Student: The target is a DUF3791 domain-containing protein from Bacteroidales: METAVQQFIIFCLESYKTSKGISGAEAWKDFEQFDVIPYLTEGFEVLHTQGQEYIIADINDYIHHKQQIK
The starting nanobody, numbered sequentially, is: QVQLVESGGGLVQAGGSLRLACIASGRTSIIYAVAWFRQAPGKEREFVAAIKWYSGITYYGESVKGRFTISRDNAKNTVYLQMNRLKPEDTAVYFCAAADRFGLNQDDESNYDFWGQGTQVTVSS

Predicted structure:
């Protein structure tokens, strides 16, 4: 379970990085700043079964939401 | 896999408030989103509000925006619909629904595979 969650988080980070066309450091900074790791951990069971494009869209929505609510 | 039970419906005067609850049980870890729909007699089911289970992002139908608030209590696996400034046209059976997937419009009832039995809300003038 912990290994699968870690692998899922790495997959999400790489997918996000590639989709944004940014460096790994920049992608990690976004994940840290907007608490994306706890979000992915809590939602692992439902999120890890979704397609890559849908996961990326969900992460972008989450970050945008965090930016709106301060 | 997921069971939903609505509560909190009833009779209320126009201008009043009512709070609905939707209690989820079973495999709640697979829930991606929860929504409220409503159906008045002789009308098609109408989207009211939705919330993404883990992110807390909310969506509202235009007829209820600014009056209704959807929220989630993570500890209780419960979604609430706070309905303020109620109008007679809000009279309907309110259904709670849950989806286990991303990628569809939150207002599309075909997204939602798990449904409660509904709770009646009646707003008198």
């Amino acid at each position: 379970m912990e290994t699968a969650v870690q692998q899922f988080i790495i997959f999400c980070l790489e997918s996000y990085k590639t989709s944004k066309g940014i460096s790994g450091a920049e992608a990690w900074k976004d994940f840290e700043q907007f608490d994306v790791i706890p979000y992915l951990t809590e939602g692992f069971e439902v999120l890890h079964t979704q397609g890559q494009e849908y996961i990326i869209a969900d992460i972008n929505d989450y970050i945008h939401h965090k930016q709106q609510i301060k | 896999q997921v069971q939903l039970v609505e509560s909190g419906g009833g009779l209320v005067q126009a201008g009043g408030s009512l709070r609905l609850a939707c209690i989820a049980s079973g495999r709640t870890s697979i829930i991606y989103a929860v929504a409220w729909f409503r159906q008045a007699p002789g009308k098609e089911r109408e989207f009211v509000a939705a919330i993404k289970w883990y992110s807390g992002i909310t969506y509202y139908g235009e007829s209820v925006k600014g009056r209704f608030t959807i929220s989630r209590d993570n500890a209780k696996n419960t979604v609430y619909l706070q309905m303020n400034r109620l109008k007679p046209e809000d009279t309907a059976v309110y259904f709670c629904a849950a989806a286990d997937r991303f990628g569809l419009n939150q207002d599309d009832e075909s997204n939602y595979d798990f449904w409660g039995q509904g709770t009646q809300v009646t707003v008198s003038s």

Tutor: Every structure here is computed rather than measured, as is every verdict on whether binding rises, falls or holds.

Student: Are the binder replacements Y32R and D100N together harmful or helpful?

Tutor: Harmful, the predictions suggest. In CDR1, Y32 lies against target L47 and D58, hydrogen-bonding to the latter; in CDR3, D100 only grazes target V46 and Q50. The variant has no reliable placement, and neither replacement can be blamed individually.

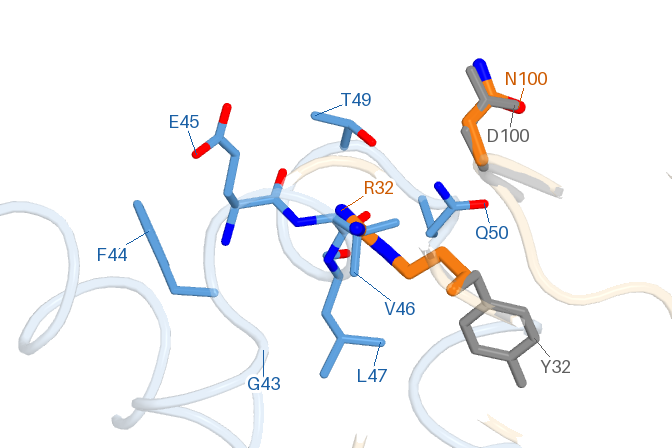
Y32R and D100N overlaid on the earlier pose near target V46, L47 and Q50, with old side chains gray, new ones orange and target residues blue. Only one of the repeated predictions is pictured each time, with dashes for its possible hydrogen bonds; some don't hold up in repeat predictions, and the text doesn't count them.

Student: Does binding rise after S29H with F102H?

Tutor: No, it is predicted to fall. Binder S29 hydrogen-bonds to target E45, while F102 rests against target Y54 and D58, its backbone bonding to Q50. The histidines could disturb either site, but the variant's pose is too uncertain to tell.

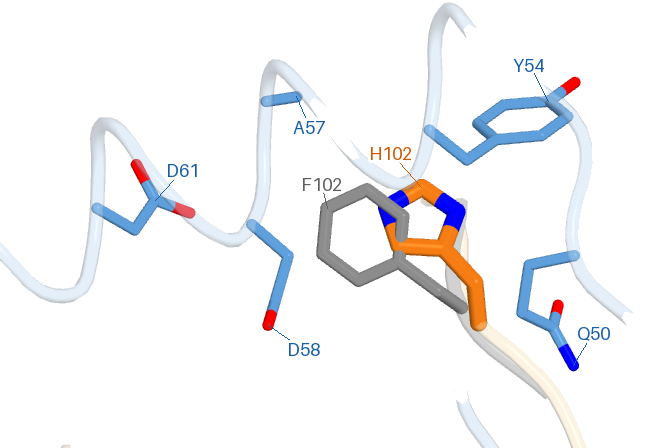
F102H overlaid on the earlier pose near target Q50, Y54 and D58.

Student: Do Y54I and D100S leave affinity intact?

Tutor: Yes, computed affinity is about the same. The binder's own Y54, in CDR2, covers target Y39, E42, G43 and V46; isoleucine keeps only the first two. Serine at 100 remains peripheral. The ring seems dispensable, but the start remains the running best.

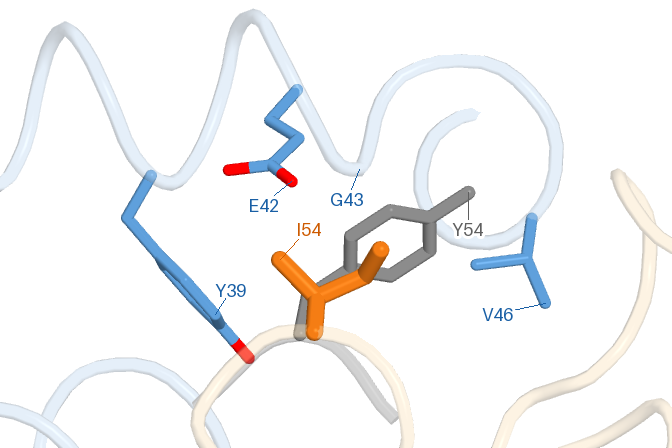
Binder Y54I near target Y39, E42, G43 and V46.

Student: Would S29Y alone be worth keeping?

Tutor: No, predicted binding declines. Serine's small hydroxyl bonds to target E45, whereas the tyrosine variant cannot be placed reliably. A ring may be too bulky here.

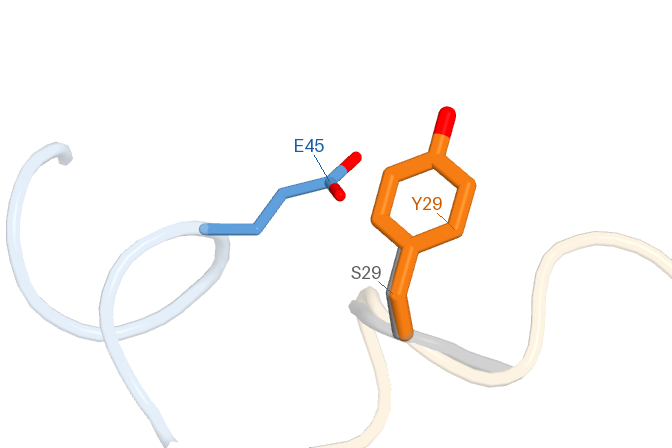
S29Y overlaid on the earlier pose near target E45.

Student: Is binding worse or better with F102L?

Tutor: Better, as modelled, so this becomes the running best. Leucine keeps phenylalanine's contacts and adds packing against target L47, Q50 and I55. A branched side chain probably fits this partly hydrophobic patch better than a flat ring. Binder L104 also gains contact with target Y54, while S29 loses packing against E45.

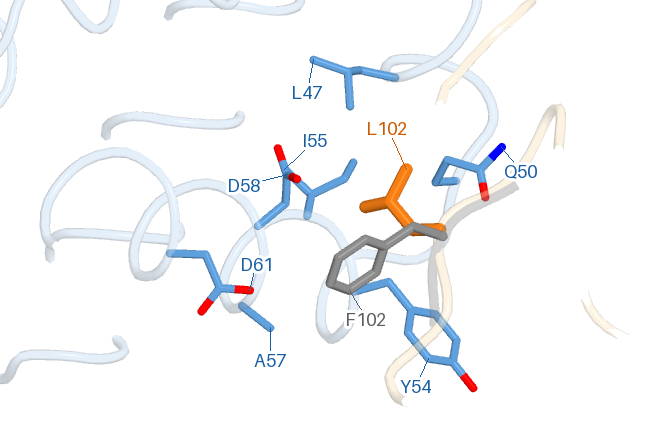
F102L near target L47, Q50, Y54, I55 and D58.

Student: Is S55N harmful or helpful?

Tutor: Harmful, by prediction. Binder S55, in CDR2, sits against target Y62. With asparagine the pose becomes uncertain, perhaps because space is limited.

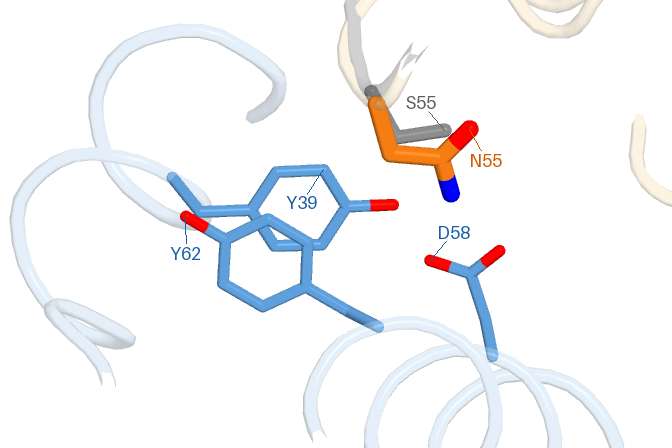
S55N near target Y39, D58 and Y62.

Student: Does binding rise after S29F with Y54N?

Tutor: No, predicted binding falls sharply, and no dependable pose emerges. The pair removes the hydroxyl that bonds to target E45 and the ring covering Y39, E42 and G43. Trouble with another ring at 29 would echo S29Y, but Y54N may contribute.

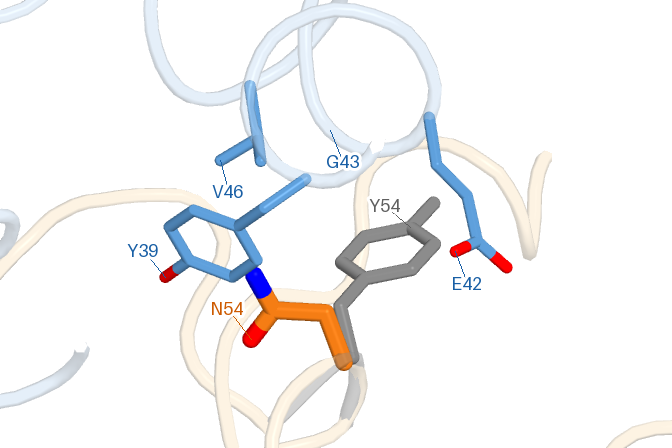
Binder Y54N overlaid on the earlier pose near target Y39, E42, G43 and V46.

Student: Does S55I leave affinity intact?

Tutor: No, expected affinity drops steeply. Serine fits against target Y62, but the isoleucine variant has no trustworthy placement. Both larger residues fare worse, which suggests crowding.

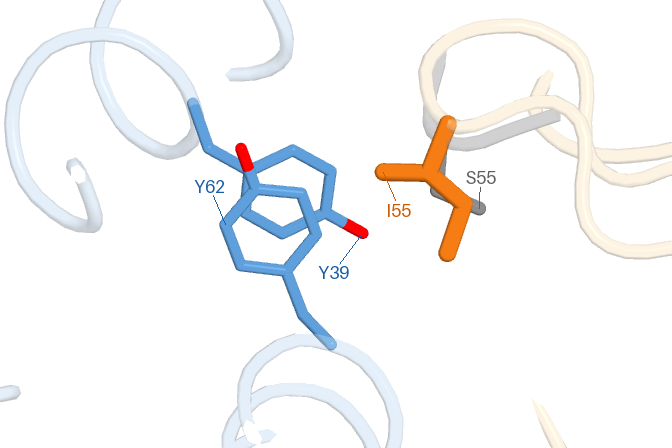
S55I overlaid on the earlier pose near target Y39 and Y62.

Student: Would L104T be worth keeping?

Tutor: Not especially; predicted binding barely changes, and the running best stands. Leucine in CDR3 leans on target Y54, which the shorter threonine only brushes. That contact seems to matter little.

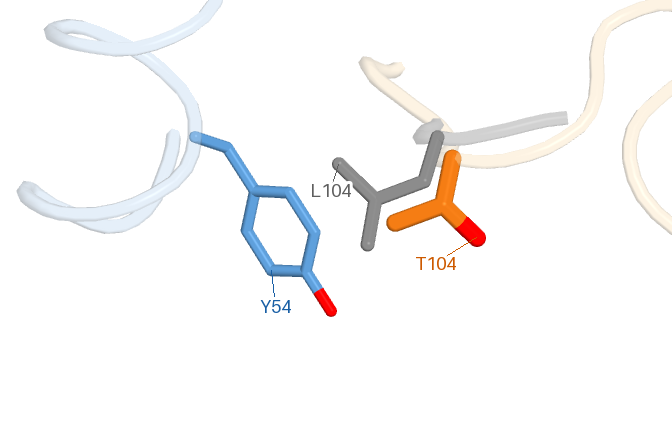
L104T near target Y54.

Student: Is binding worse or better with S55G and L104V?

Tutor: Worse, in the predictions, with an uncertain pose. Glycine removes the side chain beside target Y62, and valine shortens the one beside target Y54. Since threonine is tolerated at 104, I suspect the flexible glycine, though the pair cannot establish that.

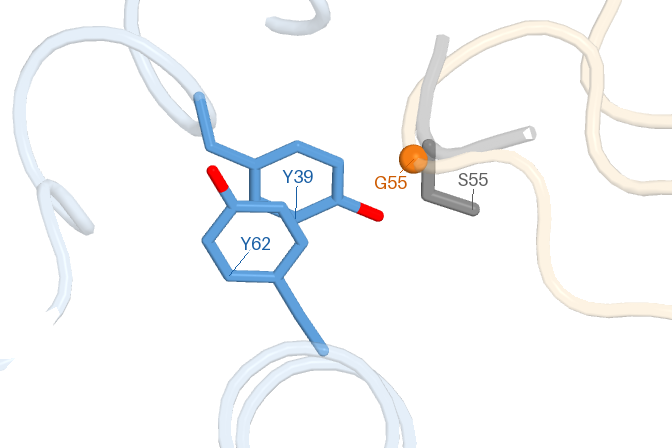
S55G near target Y39 and Y62.

Student: Are Y54V and D100N together harmful or helpful?

Tutor: Helpful, computationally, and both enter the running best. Valine keeps contact with target Y39 and E42 but loses G43. Position 100, previously marginal, now makes a backbone hydrogen bond with target Q50. Shedding a negative charge might suit this acidic surface, yet earlier pairs containing D100N or D100S bring no gain, so the credit stays with the combination.

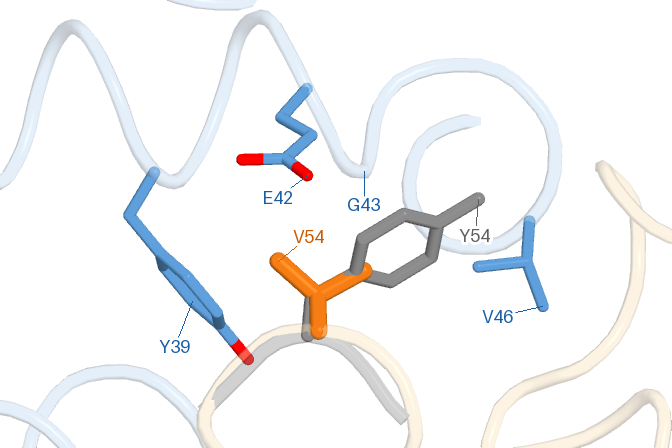
Binder Y54V near target Y39, E42, G43 and V46.

Student: Does binding rise after I30R with L102F?

Tutor: No, it falls in the model. Binder I30 scarcely reaches target V46, whereas arginine forms a salt bridge and a hydrogen bond with E45. Binder Y59 also gains a bond to target D61. But phenylalanine gives up target L47 and I55 while adding A57, and L104 loses its packing. Undoing the helpful F102L plausibly outweighs the gains.

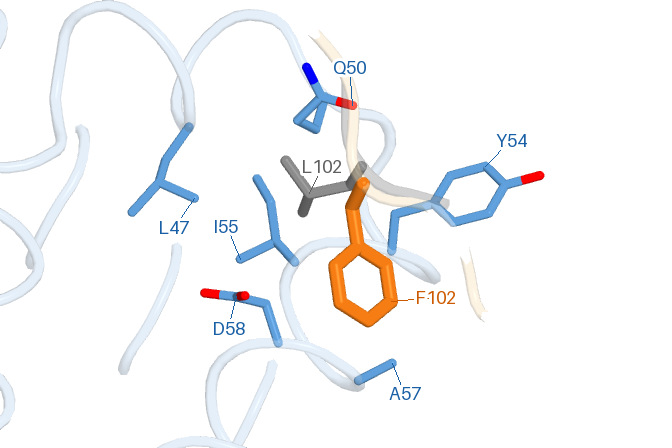
L102F near target L47, Q50, Y54, I55, A57 and D58.

Student: Does L102I leave affinity intact?

Tutor: No, predicted affinity actually increases greatly, giving a new running best. Like leucine, isoleucine meets target L47, Q50, Y54, I55 and D58 and keeps the backbone bond to Q50, so the contacts don't explain the gain. Branching nearer the backbone may improve the fit or steady the loop.

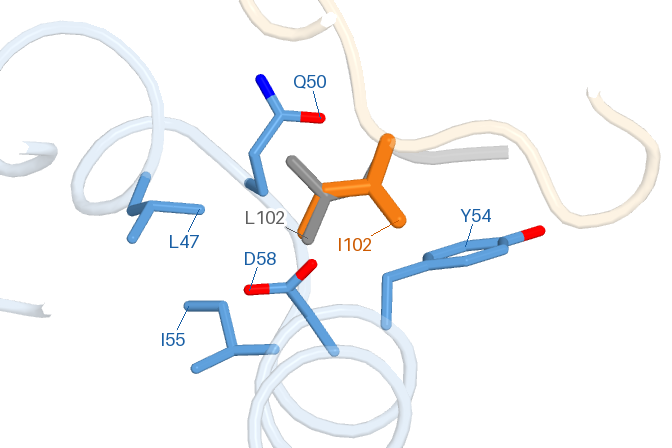
L102I near target L47, Q50, Y54, I55 and D58.

Student: Would I30Y with L104V be worth keeping?

Tutor: No, modelled binding declines. Tyrosine trades a faint contact with target V46 for a hydrogen bond to E45, while valine largely loses leucine's contact with target Y54. Either could be responsible; again, an extra bond to E45 guarantees nothing.

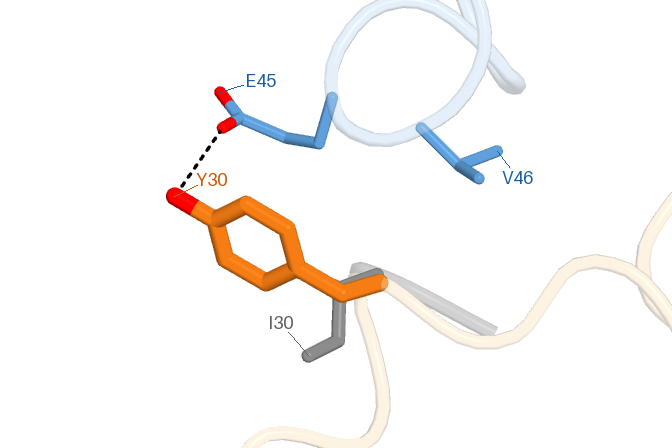
I30Y near target E45 and V46.

Student: Is binding worse or better with R101D?

Tutor: Worse, as computed. Binder R101, in CDR3, only skims target V46 and Q50. Aspartate gains a hydrogen bond to Q50, and binder V54 reaches target G43, so these contacts don't explain the loss. Turning a positive charge negative near an acidic surface may be the cost.

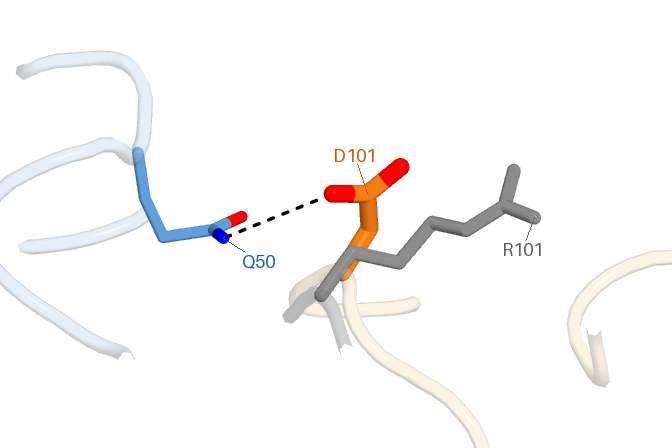
R101D near target Q50.

Student: Are K52R and W53R together harmful or helpful?

Tutor: Helpful, by prediction, and both CDR2 replacements join the running best. R52 keeps lysine's salt bridges to target D58 and D61. W53 has no lasting target contact, whereas R53 just reaches E42. Arginine's broad charged tip and the added positive charge may both suit these carboxylates.

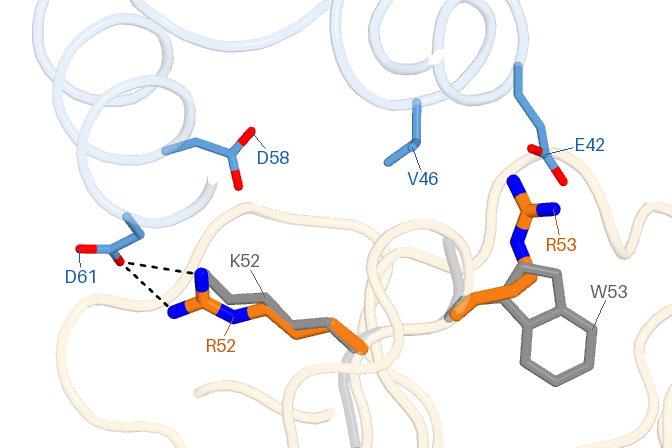
K52R and W53R near target E42, V46, D58 and D61.

Student: Does binding rise after Y32W with L104Y?

Tutor: No, it is predicted to fall a long way. Tryptophan retains target V46 and D58 but loses L47 and tyrosine's hydrogen bond to D58. Y104 keeps leucine's contact with target Y54 and adds A57 and bonds to the target backbone. The losses at 32 look the likelier cause, but neither replacement is tested alone.

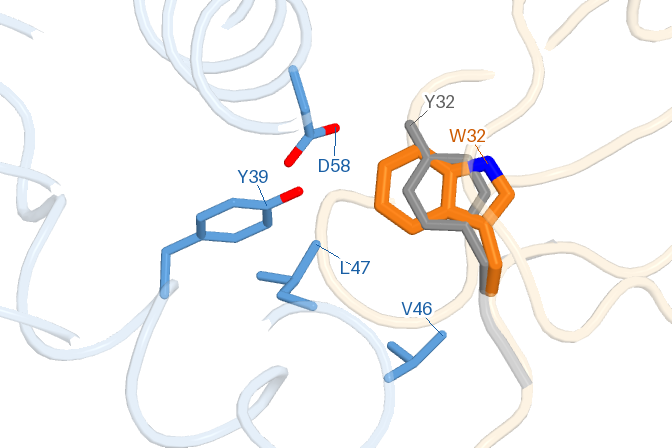
Y32W near target Y39, V46, L47 and D58.

Student: Does R53F leave affinity intact?

Tutor: No, computed affinity drops heavily. Phenylalanine loses arginine's slight contact with target E42 and finds no stable substitute, though binder V54 picks up G43. Such small shifts hardly explain the drop. Charge, which acts at a distance, may do so, consistent with the earlier gain when arginine replaces tryptophan alongside K52R.

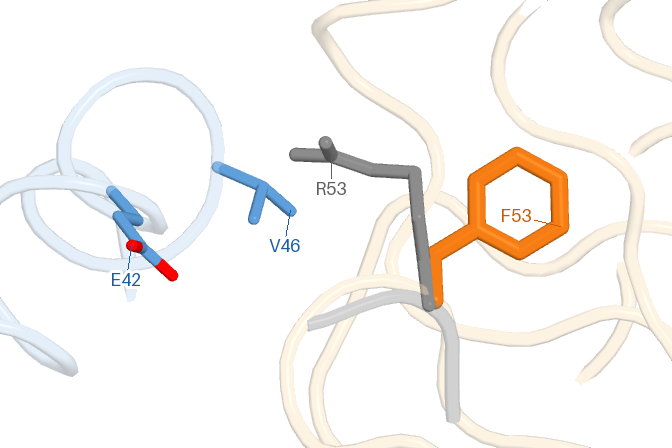
R53F near target E42 and V46.

Student: Which design is best overall?

Tutor: The one carrying K52R, W53R, Y54V, D100N and F102I. It has a confidently modelled interface and is predicted to bind far better than the start: QVQLVESGGGLVQAGGSLRLACIASGRTSIIYAVAWFRQAPGKEREFVAAIRRVSGITYYGESVKGRFTISRDNAKNTVYLQMNRLKPEDTAVYFCAAANRIGLNQDDESNYDFWGQGTQVTVSS

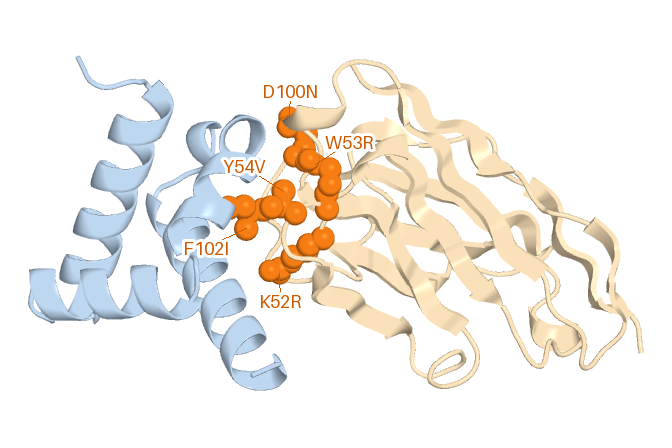
The final complex, with the target pale blue, the binder pale orange and side chains differing from the start as orange spheres.

Student: What does this target want from a binder?

Tutor: The predictions favor a branched hydrophobic residue at binder position 102, preferably isoleucine, against target L47, Y54 and I55, with a backbone bond to Q50. Beside it, they favor keeping binder Y32, whose ring meets target V46 and L47 and whose hydroxyl suits D58.

Around that patch, they favor positive charge: binder R27 facing target E45, R52 bridging D58 and D61, R53 near E42, and R101 retained. Serine is preferred at 29, beside target E45, and at 55, against Y39 and Y62. Binder V54 suffices against target Y39 and E42 when paired with N100. The unvaried binder I57 meets target H65, and position 104 tolerates leucine or threonine.

They argue against rings at 29, 53 and 102, larger side chains at 55, and a negative charge at 101. An extra hydrogen bond is not enough to justify a replacement, since several variants gain one and are still predicted to bind worse.